# Nanobody mutations against an SCP2 sterol-binding domain

The target was an SCP2 sterol-binding domain-containing protein from Bacillota.

Target sequence: MATAEELREALEDFVFRYREEPRLKVMNRDWDRVLHVAPTDLPEGHFTLRVKDGDVFLEDGAPENPDMVLRATSDLLTDLFFGDISPTEPYMKGDLRIEASEEDTMRLDVITLMIWGE

Starting nanobody, numbered sequentially along the chain: QVQLQESGGGLVQAGGSLRLSCAASGHISSNYLIGWFRQAPGKEREFVGAISLKDDTTSYADSVKDRFTISRDNAKNTVYLEMNNLKPEDTAVYYCAANRHGVFSIGFPSQYQYWGQGTQVTVSS

The predicted pose of the binder on its target:
């Protein structure tokens, strides 16, 4: 089981890698969204990724009205956001769950391709 | 261009079983997912499940989990949907479809580029 600090570090690494891809800023400029990072096994390890004006920001705690919710174990989320695993296989197996609109899942698929190459 | 053809539909009593086939031909690669959808009269198409052609990993809608199984015959480019313990609410036209990308959107019909013509499954009570 990962700690909240390990998950935070992984999310900070993800924010850095997101910002290293200038195409994401352009692509997401009109896509303001709130993502709840929701570990199933770590009550103190909930976080928010906020997309605003094409950039992404990490905030502590669960958001009140998320557009998207990402649910998995703390270990899986930490490995995912560090880039050590891709989301494809855990999503197909049901270990990673995403609650999002059709439009937002399509956008997540493109972001996944740009960051994880899948 | 990918072509898909379903077969194996029919009439079955509640509690019974059927196996559907989806024969794929054309330029299909391991980057595709093959999805099964169903459409009952007056309803929108509903995701049933999918299989990755890369590694045969499967995903299922909650309503059919533990009753339906998707598998593949690698030698023949055929995907199967094995349906067990069928219920009247499973009555629908069943479609197979191919999606080249978009794992998070596997449940949305709009993400599938190629579709079969459908096969009718009718479950009597």
């Amino acid at each position: 089981m990962a700690t909240a600090e390990e998950l935070r570090e992984a999310l900070e690494d993800f924010v850095f890698r997101y910002r290293e891809e200038p195409r994401l800023k352009v692509m997401n400029r009109d896509w303001d969204r709130v993502l709840h990072v929701a570990p199933t096994d770590l009550p103190e390890g909930h976080f928010t990724l906020r997309v605003k004006d094409g950039d992404v920001f990490l905030e502590d705690g669960a958001p009140e009205n998320p557009d998207m919710v990402l649910r998995a174990t703390s270990d899986l989320l930490t490995d995912l956001f560090f880039g050590d695993i891709s989301p494809t296989e855990p999503y197909m197996k049901g270990d990673l769950r995403i609650e999002a609109s059709e439009e937002d899942t399509m956008r997540l698929d493109v972001i996944t391709l740009m960051i994880w190459g899948e | 261009q990918v072509q898909l053809q379903e077969s194996g539909g029919g009439l079955v009593q509640a509690g019974g079983s059927l196996r559907l086939s989806c024969a794929a031909s054309g330029h299909i690669s391991s980057n595709y997912l093959i999805g099964w959808f169903r459409q009952a009269p007056g309803k929108e198409r509903e995701f049933v499940g999918a299989i990755s052609l890369k590694d045969d990993t499967t995903s299922y809608a909650d309503s059919v989990k533990d009753r339906f199984t998707i598998s593949r015959d690698n030698a023949k480019n055929t995907v199967y949907l094995e349906m067990n313990n069928l219920k009247p609410e499973d009555t629908a036209v069943y479609y197979c479809a191919a999606n080249r990308h978009g794992v998070f959107s596997i449940g949305f019909p709009s993400q599938y580029q190629y579709w079969g013509q459908g096969t009718q499954v009718t479950v009597s009570s």

Every structure and effect reported here was computed by a predictive model, not measured.

## I106Y

I106Y, applied to the starting nanobody, yielded a predicted tighter binder, which became the reference for comparison. In CDR3, I106 had packed against target Y91, whereas the tyrosine reached both Y91 and M92. A broad ring plausibly suited this aromatic and sulfur-containing patch. Elsewhere, binder S52 gained a hydrogen bond to target E89 and binder L33 reached target T88, while binder V103 left Y91 and M92 and binder S110 lost its hydrogen bond to target E102.

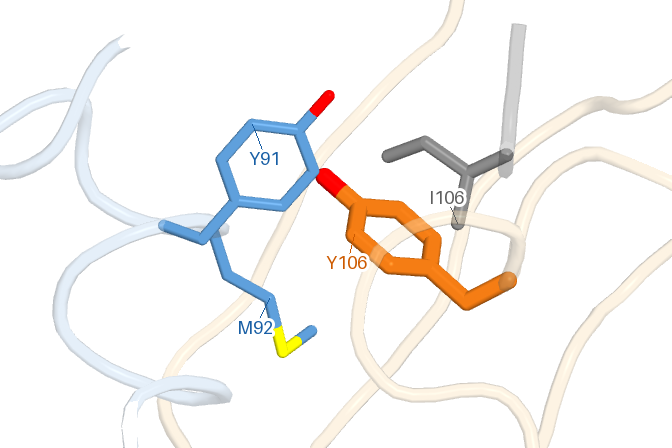
I106Y beside target Y91 and M92, with the old side chain in gray, the new one in orange and target residues in blue. Throughout, dashed lines are the polar contacts of just the one model drawn; the text counts only contacts that most of the models share.

## Y106T

The Y106T mutant looked like a step backward in the predictions, and tyrosine was retained. Threonine still touched target Y91 and M92, but probably covered them less fully. Binder L33 lost its packing on target T88 and M92, and binder K54 lost target E89. New contacts from binder H101 to T88 and E89, including a hydrogen bond, evidently did not compensate.

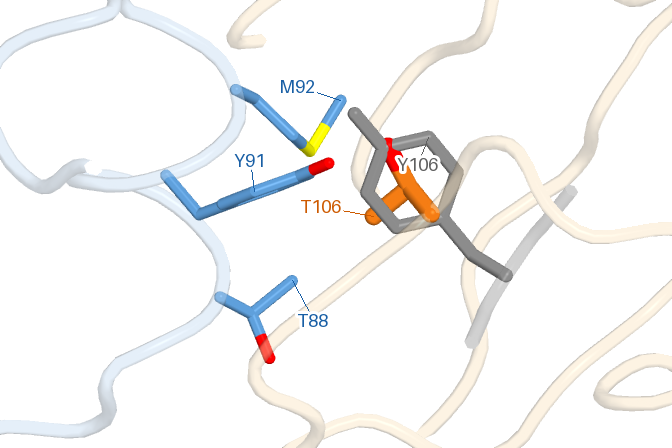
Y106T with target T88, Y91 and M92.

## S52L, G102A and F108Q

With S52L, G102A and F108Q, predicted binding went down, and the reference was unchanged. In CDR2, leucine at 52 gave up the serine's hydrogen bond to target E89 and lay against target T88 and M92. In CDR3, alanine at 102 only grazed target D109, as glycine had. Glutamine at 108 hydrogen-bonded to target E102 but lost the phenylalanine's packing on target M106. That loss of nonpolar contact may have mattered, although the three mutations were not separated.

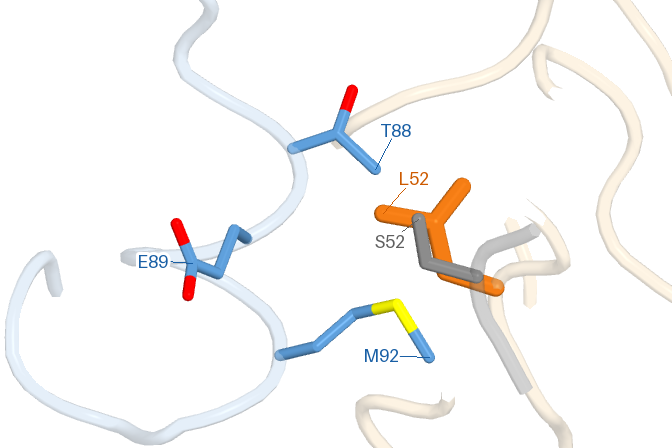
S52L with target T88, E89 and M92.

## G102N, F108M and S110N

For G102N, F108M and S110N, the predicted outcome was a large loss of affinity, and the mutant was dropped. In the reference, F108 packed against target E102 and M106, while G102 and S110 lay at the margins of target D109 and M106, respectively. The mutant could not be placed reliably on the target, so there were no new contacts from which to explain the loss.

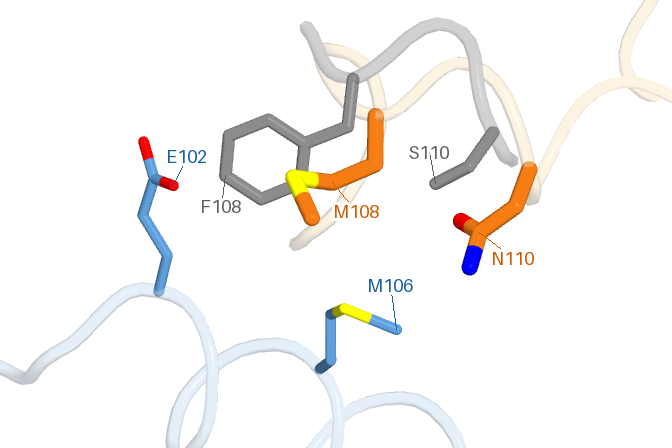
F108M and S110N with target E102 and M106.

## L33I, V103I and S105T

L33I, V103I and S105T together produced a predicted tighter binder, which replaced the reference. Isoleucine at 103 kept the valine's packing on target P87 and T88 and its backbone hydrogen bond to target D109, and extended to target T112 and L113. Threonine at 105 retained a side-chain hydrogen bond to D109, lost the backbone one, and added packing on target T105, M106 and D109.

In CDR1, isoleucine at 33 drew back from target T88 and M92. The extra methyl group at each CDR3 position may have improved the fit against the target's helical surface, but no mutation was tested alone.

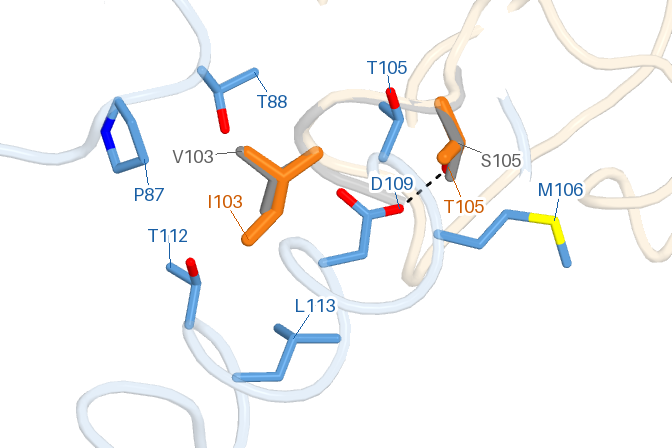
V103I and S105T with target P87, T88, T105, M106, D109, T112 and L113.

## S52D

The S52D mutant looked essentially level with the reference in predicted binding and was not adopted. Aspartate preserved the packing on target M92 but lost the serine's hydrogen bond to target E89. This suggested that the bond contributed little, and that a small polar residue sufficed at this position.

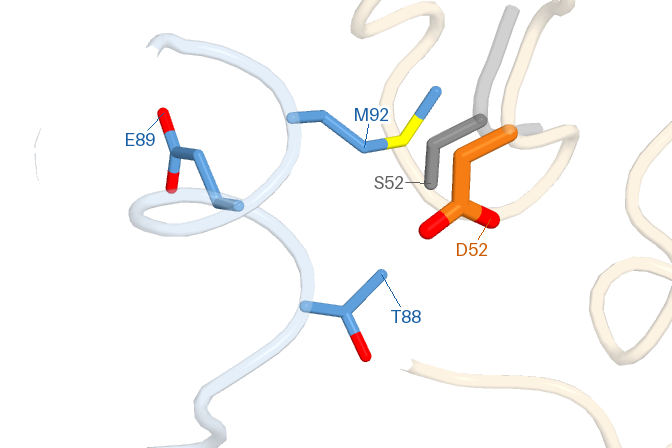
S52D with target T88, E89 and M92.

## I33V, S52R and Y106K

With I33V, S52R and Y106K, predicted binding fell sharply, and the reference stood. No dependable model of the complex emerged. The mutations shortened the peripheral I33, put a long cation where S52 had met target E89 and M92, and removed the ring that had packed on target Y91 and M92. Lysine seemed a poor match for that largely nonpolar patch, but its share of the loss was unknown.

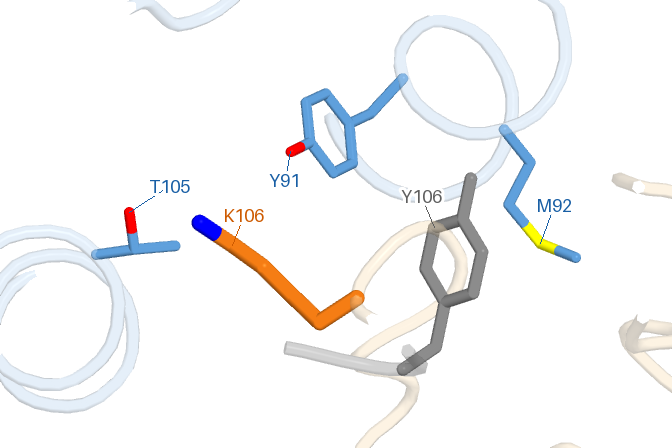
Y106K, laid onto the earlier design's pose, with target Y91, M92 and T105.

## Q111R

For Q111R, the predicted outcome was a loss of affinity, so glutamine stayed in the reference. Q111, in CDR3, had only brushed target M106. Arginine packed against that residue and formed a salt bridge with target D109. These apparently favorable contacts did not explain the result. One possibility was that the salt bridge failed to repay the cost of desolvating the charges and ordering a flexible side chain.

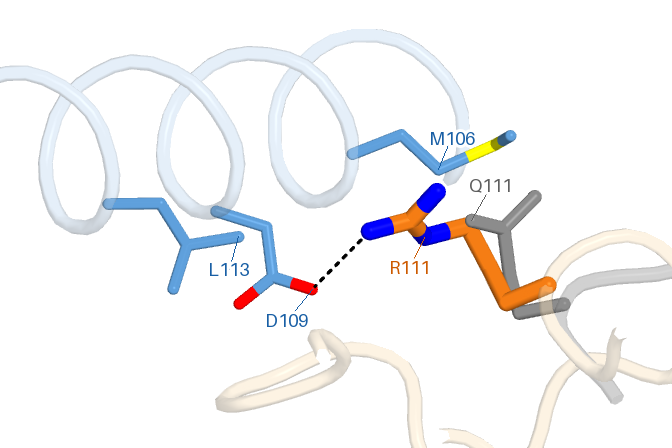
Q111R with target M106, D109 and L113.

## I33V, T58K and Y106F

Applied to the reference, I33V, T58K and Y106F yielded a much looser binder in the model and were discarded. Valine at 33 and lysine at 58, in CDR2, made only marginal contact with target M92, much like their predecessors. Phenylalanine at 106 packed on target Y91 and M92 as tyrosine had.

The clearer changes lay elsewhere. Binder I103 lost target T112 and L113, and binder T105 no longer packed on target D109, although binder S59, F104 and T105 gained hydrogen bonds involving backbone atoms. A shift in the seating of CDR3 may have caused the loss, which could not be assigned to the missing tyrosine hydroxyl alone.

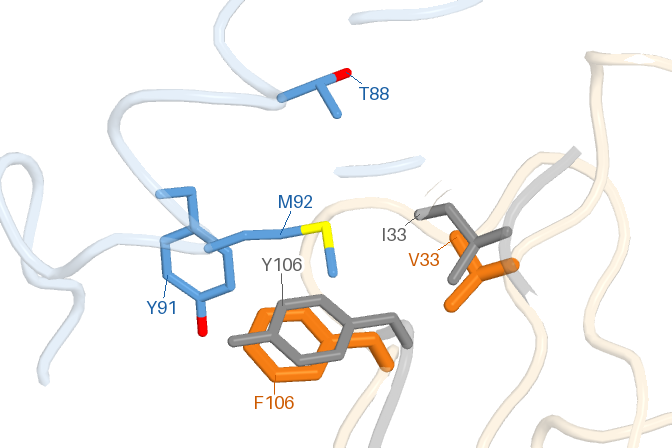
Y106F and I33V with target T88, Y91 and M92.

## S52W, F108R and Q111V

The mutant carrying S52W, F108R and Q111V appeared to be a setback in predicted binding and was not kept. Tryptophan at 52 spread across target T88, E89, M92 and E118 without the serine's hydrogen bond. Arginine at 108 formed a salt bridge with target E102 and still touched target M106, but lost the phenylalanine's contact with target T105. Valine at 111 made no lasting contact, and binder I103 lost target L113. Added bulk and a new ion pair were thus insufficient in this combination.

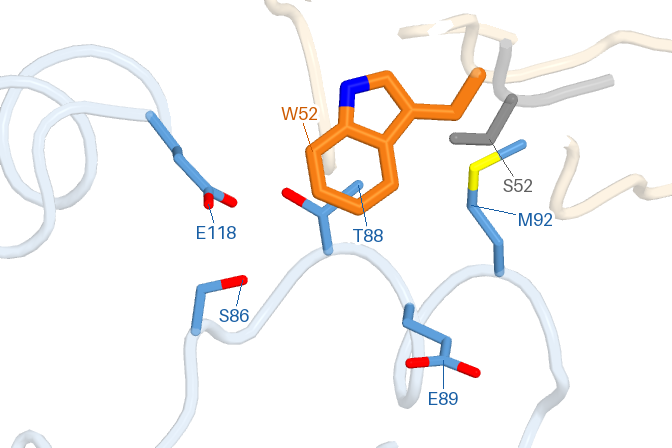
S52W with target S86, T88, E89, M92 and E118.

## S59G

With S59G, predicted binding went down, and serine was retained. This CDR2 side chain had packed against target M92, which glycine scarcely reached. Binder I103 again lost target T112 and L113, while binder F104 and T105 gained backbone hydrogen bonds to target Y91 and D109, respectively. The small contact at 59 may therefore have helped position the whole binder, and the added hydrogen bonds did not appear to replace the lost packing.

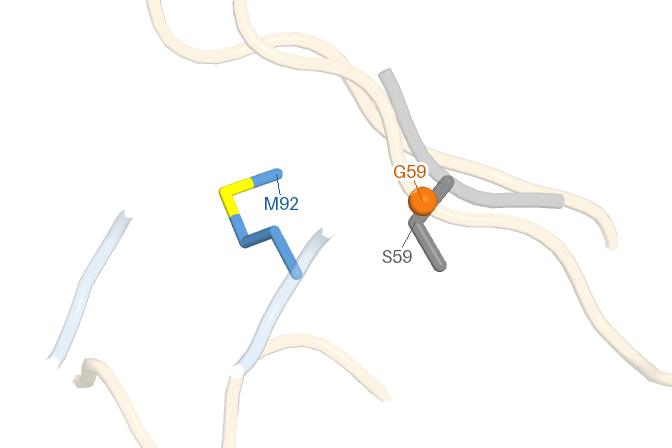
S59G with target M92.

## R100K, G102L and Q111R

For R100K, G102L and Q111R, the predicted outcome was a gain of affinity, and all three CDR3 mutations entered the reference. Lysine at 100 lost the arginine's faint contact with target E118. Leucine at 102 lightly touched target T88 as well as D109, and neighboring binder H101 began to pack on target L113. Arginine at 111 again packed on target M106 and paired with D109.

Because Q111R alone had been unfavorable in the same background, the gain appeared to require one or both of its partners. Replacing glycine may have stiffened the loop in a useful conformation.

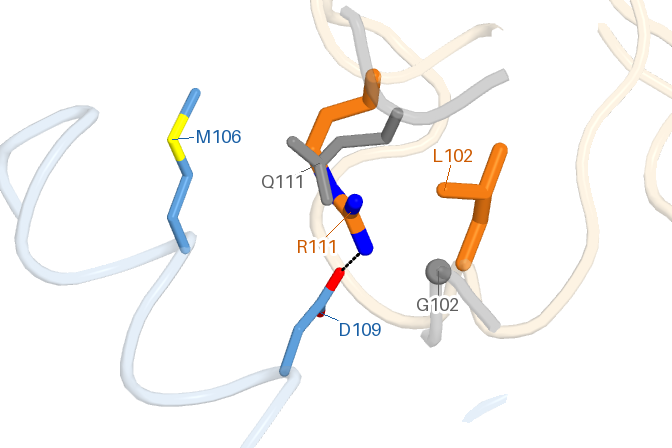
Q111R and G102L with target M106 and D109.

## D55S

D55S yielded a predicted tighter binder and was carried forward as the reference. In CDR2, D55 had placed its negative charge close to that of target E89. Serine instead packed against E89 and hydrogen-bonded to it. With no other contact changes, the likeliest explanation was that a repulsion had been exchanged for a favorable polar interaction.

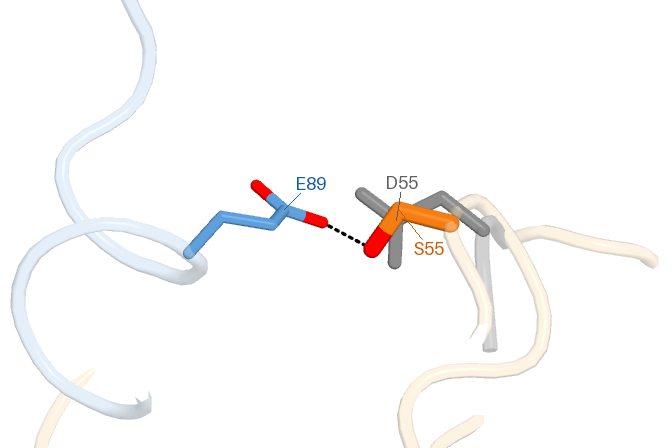
D55S with target E89.

## T57R, F104Y and F108Y

The T57R, F104Y and F108Y mutant looked like a major step backward in the predictions and was set aside. In CDR2, arginine at 57 kept the threonine's packing on target E89, M92 and K93, but brought a like charge close to K93.

In CDR3, F104 had sat among target P87, Y91, I98, L108 and D109. Tyrosine kept these contacts, reached target T105, and added a hydrogen bond to target T112 and a backbone one to Y91, but introduced a hydroxyl into a mostly hydrophobic site. Tyrosine at 108 lost target T105 and M106, retaining only target E102. Repulsion, hydroxyl burial and lost packing were all plausible contributors.

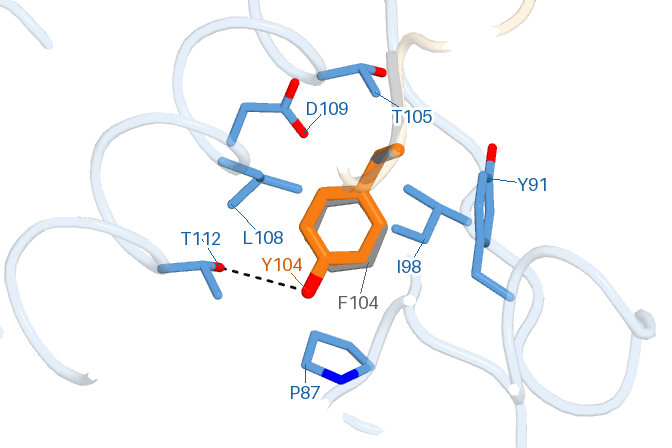
F104Y with target P87, Y91, I98, T105, L108, D109 and T112.

## I51A, S59D and L102F

With I51A, S59D and L102F, predicted binding dropped steeply, leaving the reference in place. CDR2 position 51 remained at the fringe of target M92, and aspartate at 59 packed on M92 as serine had. Phenylalanine at 102 exchanged the leucine's light contacts for a backbone hydrogen bond to target T88, and binder F104 gained target L96. These contacts did not account for so large a loss. A charge beside methionine, or weaker internal support for CDR2 from alanine, may have contributed.

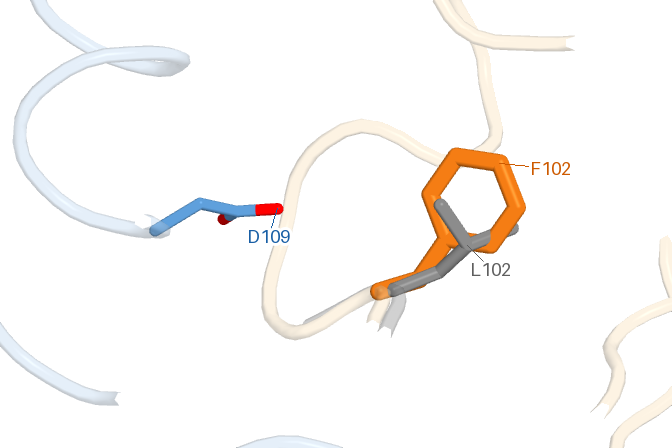
L102F with target D109.

## S55H, S59M and H101N

For S55H, S59M and H101N, the predicted outcome was a large loss of affinity, and none was kept. Histidine at 55 still packed on target E89 but lost the serine's hydrogen bond, although binder T57 formed one to E89 instead. Methionine at 59 and asparagine at 101 retained the packing on target M92 and L113, respectively. The size of the effect was not evident from such similar contacts.

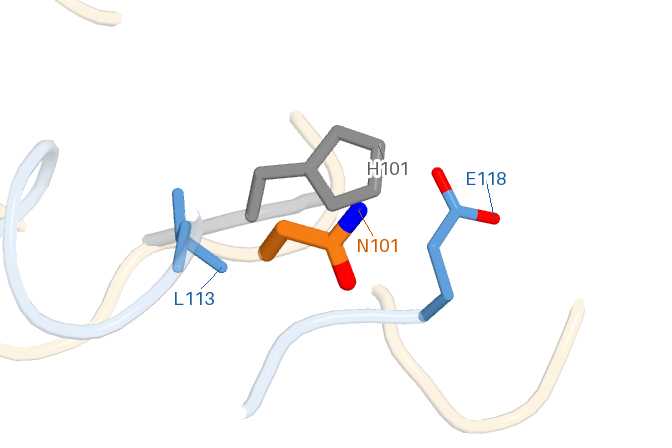
H101N with target L113 and E118.

## Final design

The best design was the reference established by D55S, carrying L33I, D55S, R100K, G102L, V103I, S105T, I106Y and Q111R. Its predicted binding was far better than that of the starting nanobody, and its interface was modelled with confidence.

Final sequence: QVQLQESGGGLVQAGGSLRLSCAASGHISSNYIIGWFRQAPGKEREFVGAISLKSDTTSYADSVKDRFTISRDNAKNTVYLEMNNLKPEDTAVYYCAANKHLIFTYGFPSRYQYWGQGTQVTVSS

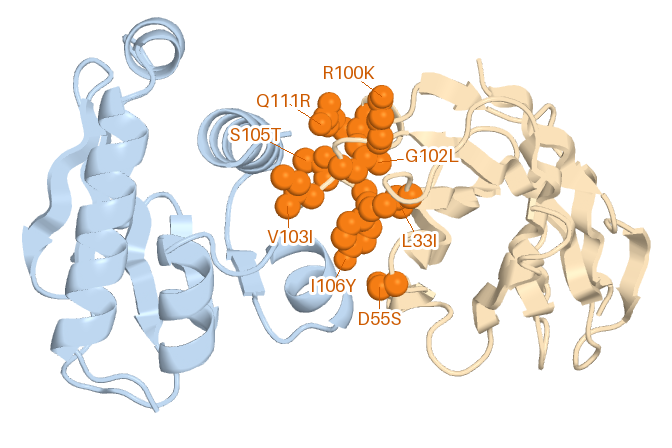
The final complex, with the target in pale blue, the binder in pale orange and side chains that differ from the start as orange spheres.

## What the predictions favored

The predictions favored a largely hydrophobic CDR3 laid against the target's helices. Binder I103 spanned target P87, T88, T112 and L113, with binder H101 also on L113, and F104 occupied the site lined by target P87, Y91, I98 and L108. Tyrosine at 106 outperformed isoleucine and threonine on target Y91 and M92, while F108 covered target E102, T105 and M106. Target D109 anchored the loop through the backbones of binder I103 and F104, the hydroxyl of binder T105 and a salt bridge from R111. That arginine was favored only in the company of K100 and L102.

In CDR2, the preferred residues were small and polar: S52, S55, T57 and S59, facing target E89, M92 and K93. Serine at 55 had the clearest support, whereas position 52 also tolerated aspartate.

The predictions argued against an acid at 55, glycine at 59 and anything that pulled I103 away from target T112 and L113. Bulky residues at 52, a cation at 57 near target K93, and replacements of F104 or F108 were also disfavored, though tested only in combinations. Extra hydrogen bonds or salt bridges did not reliably improve predicted binding, particularly when nonpolar packing was lost.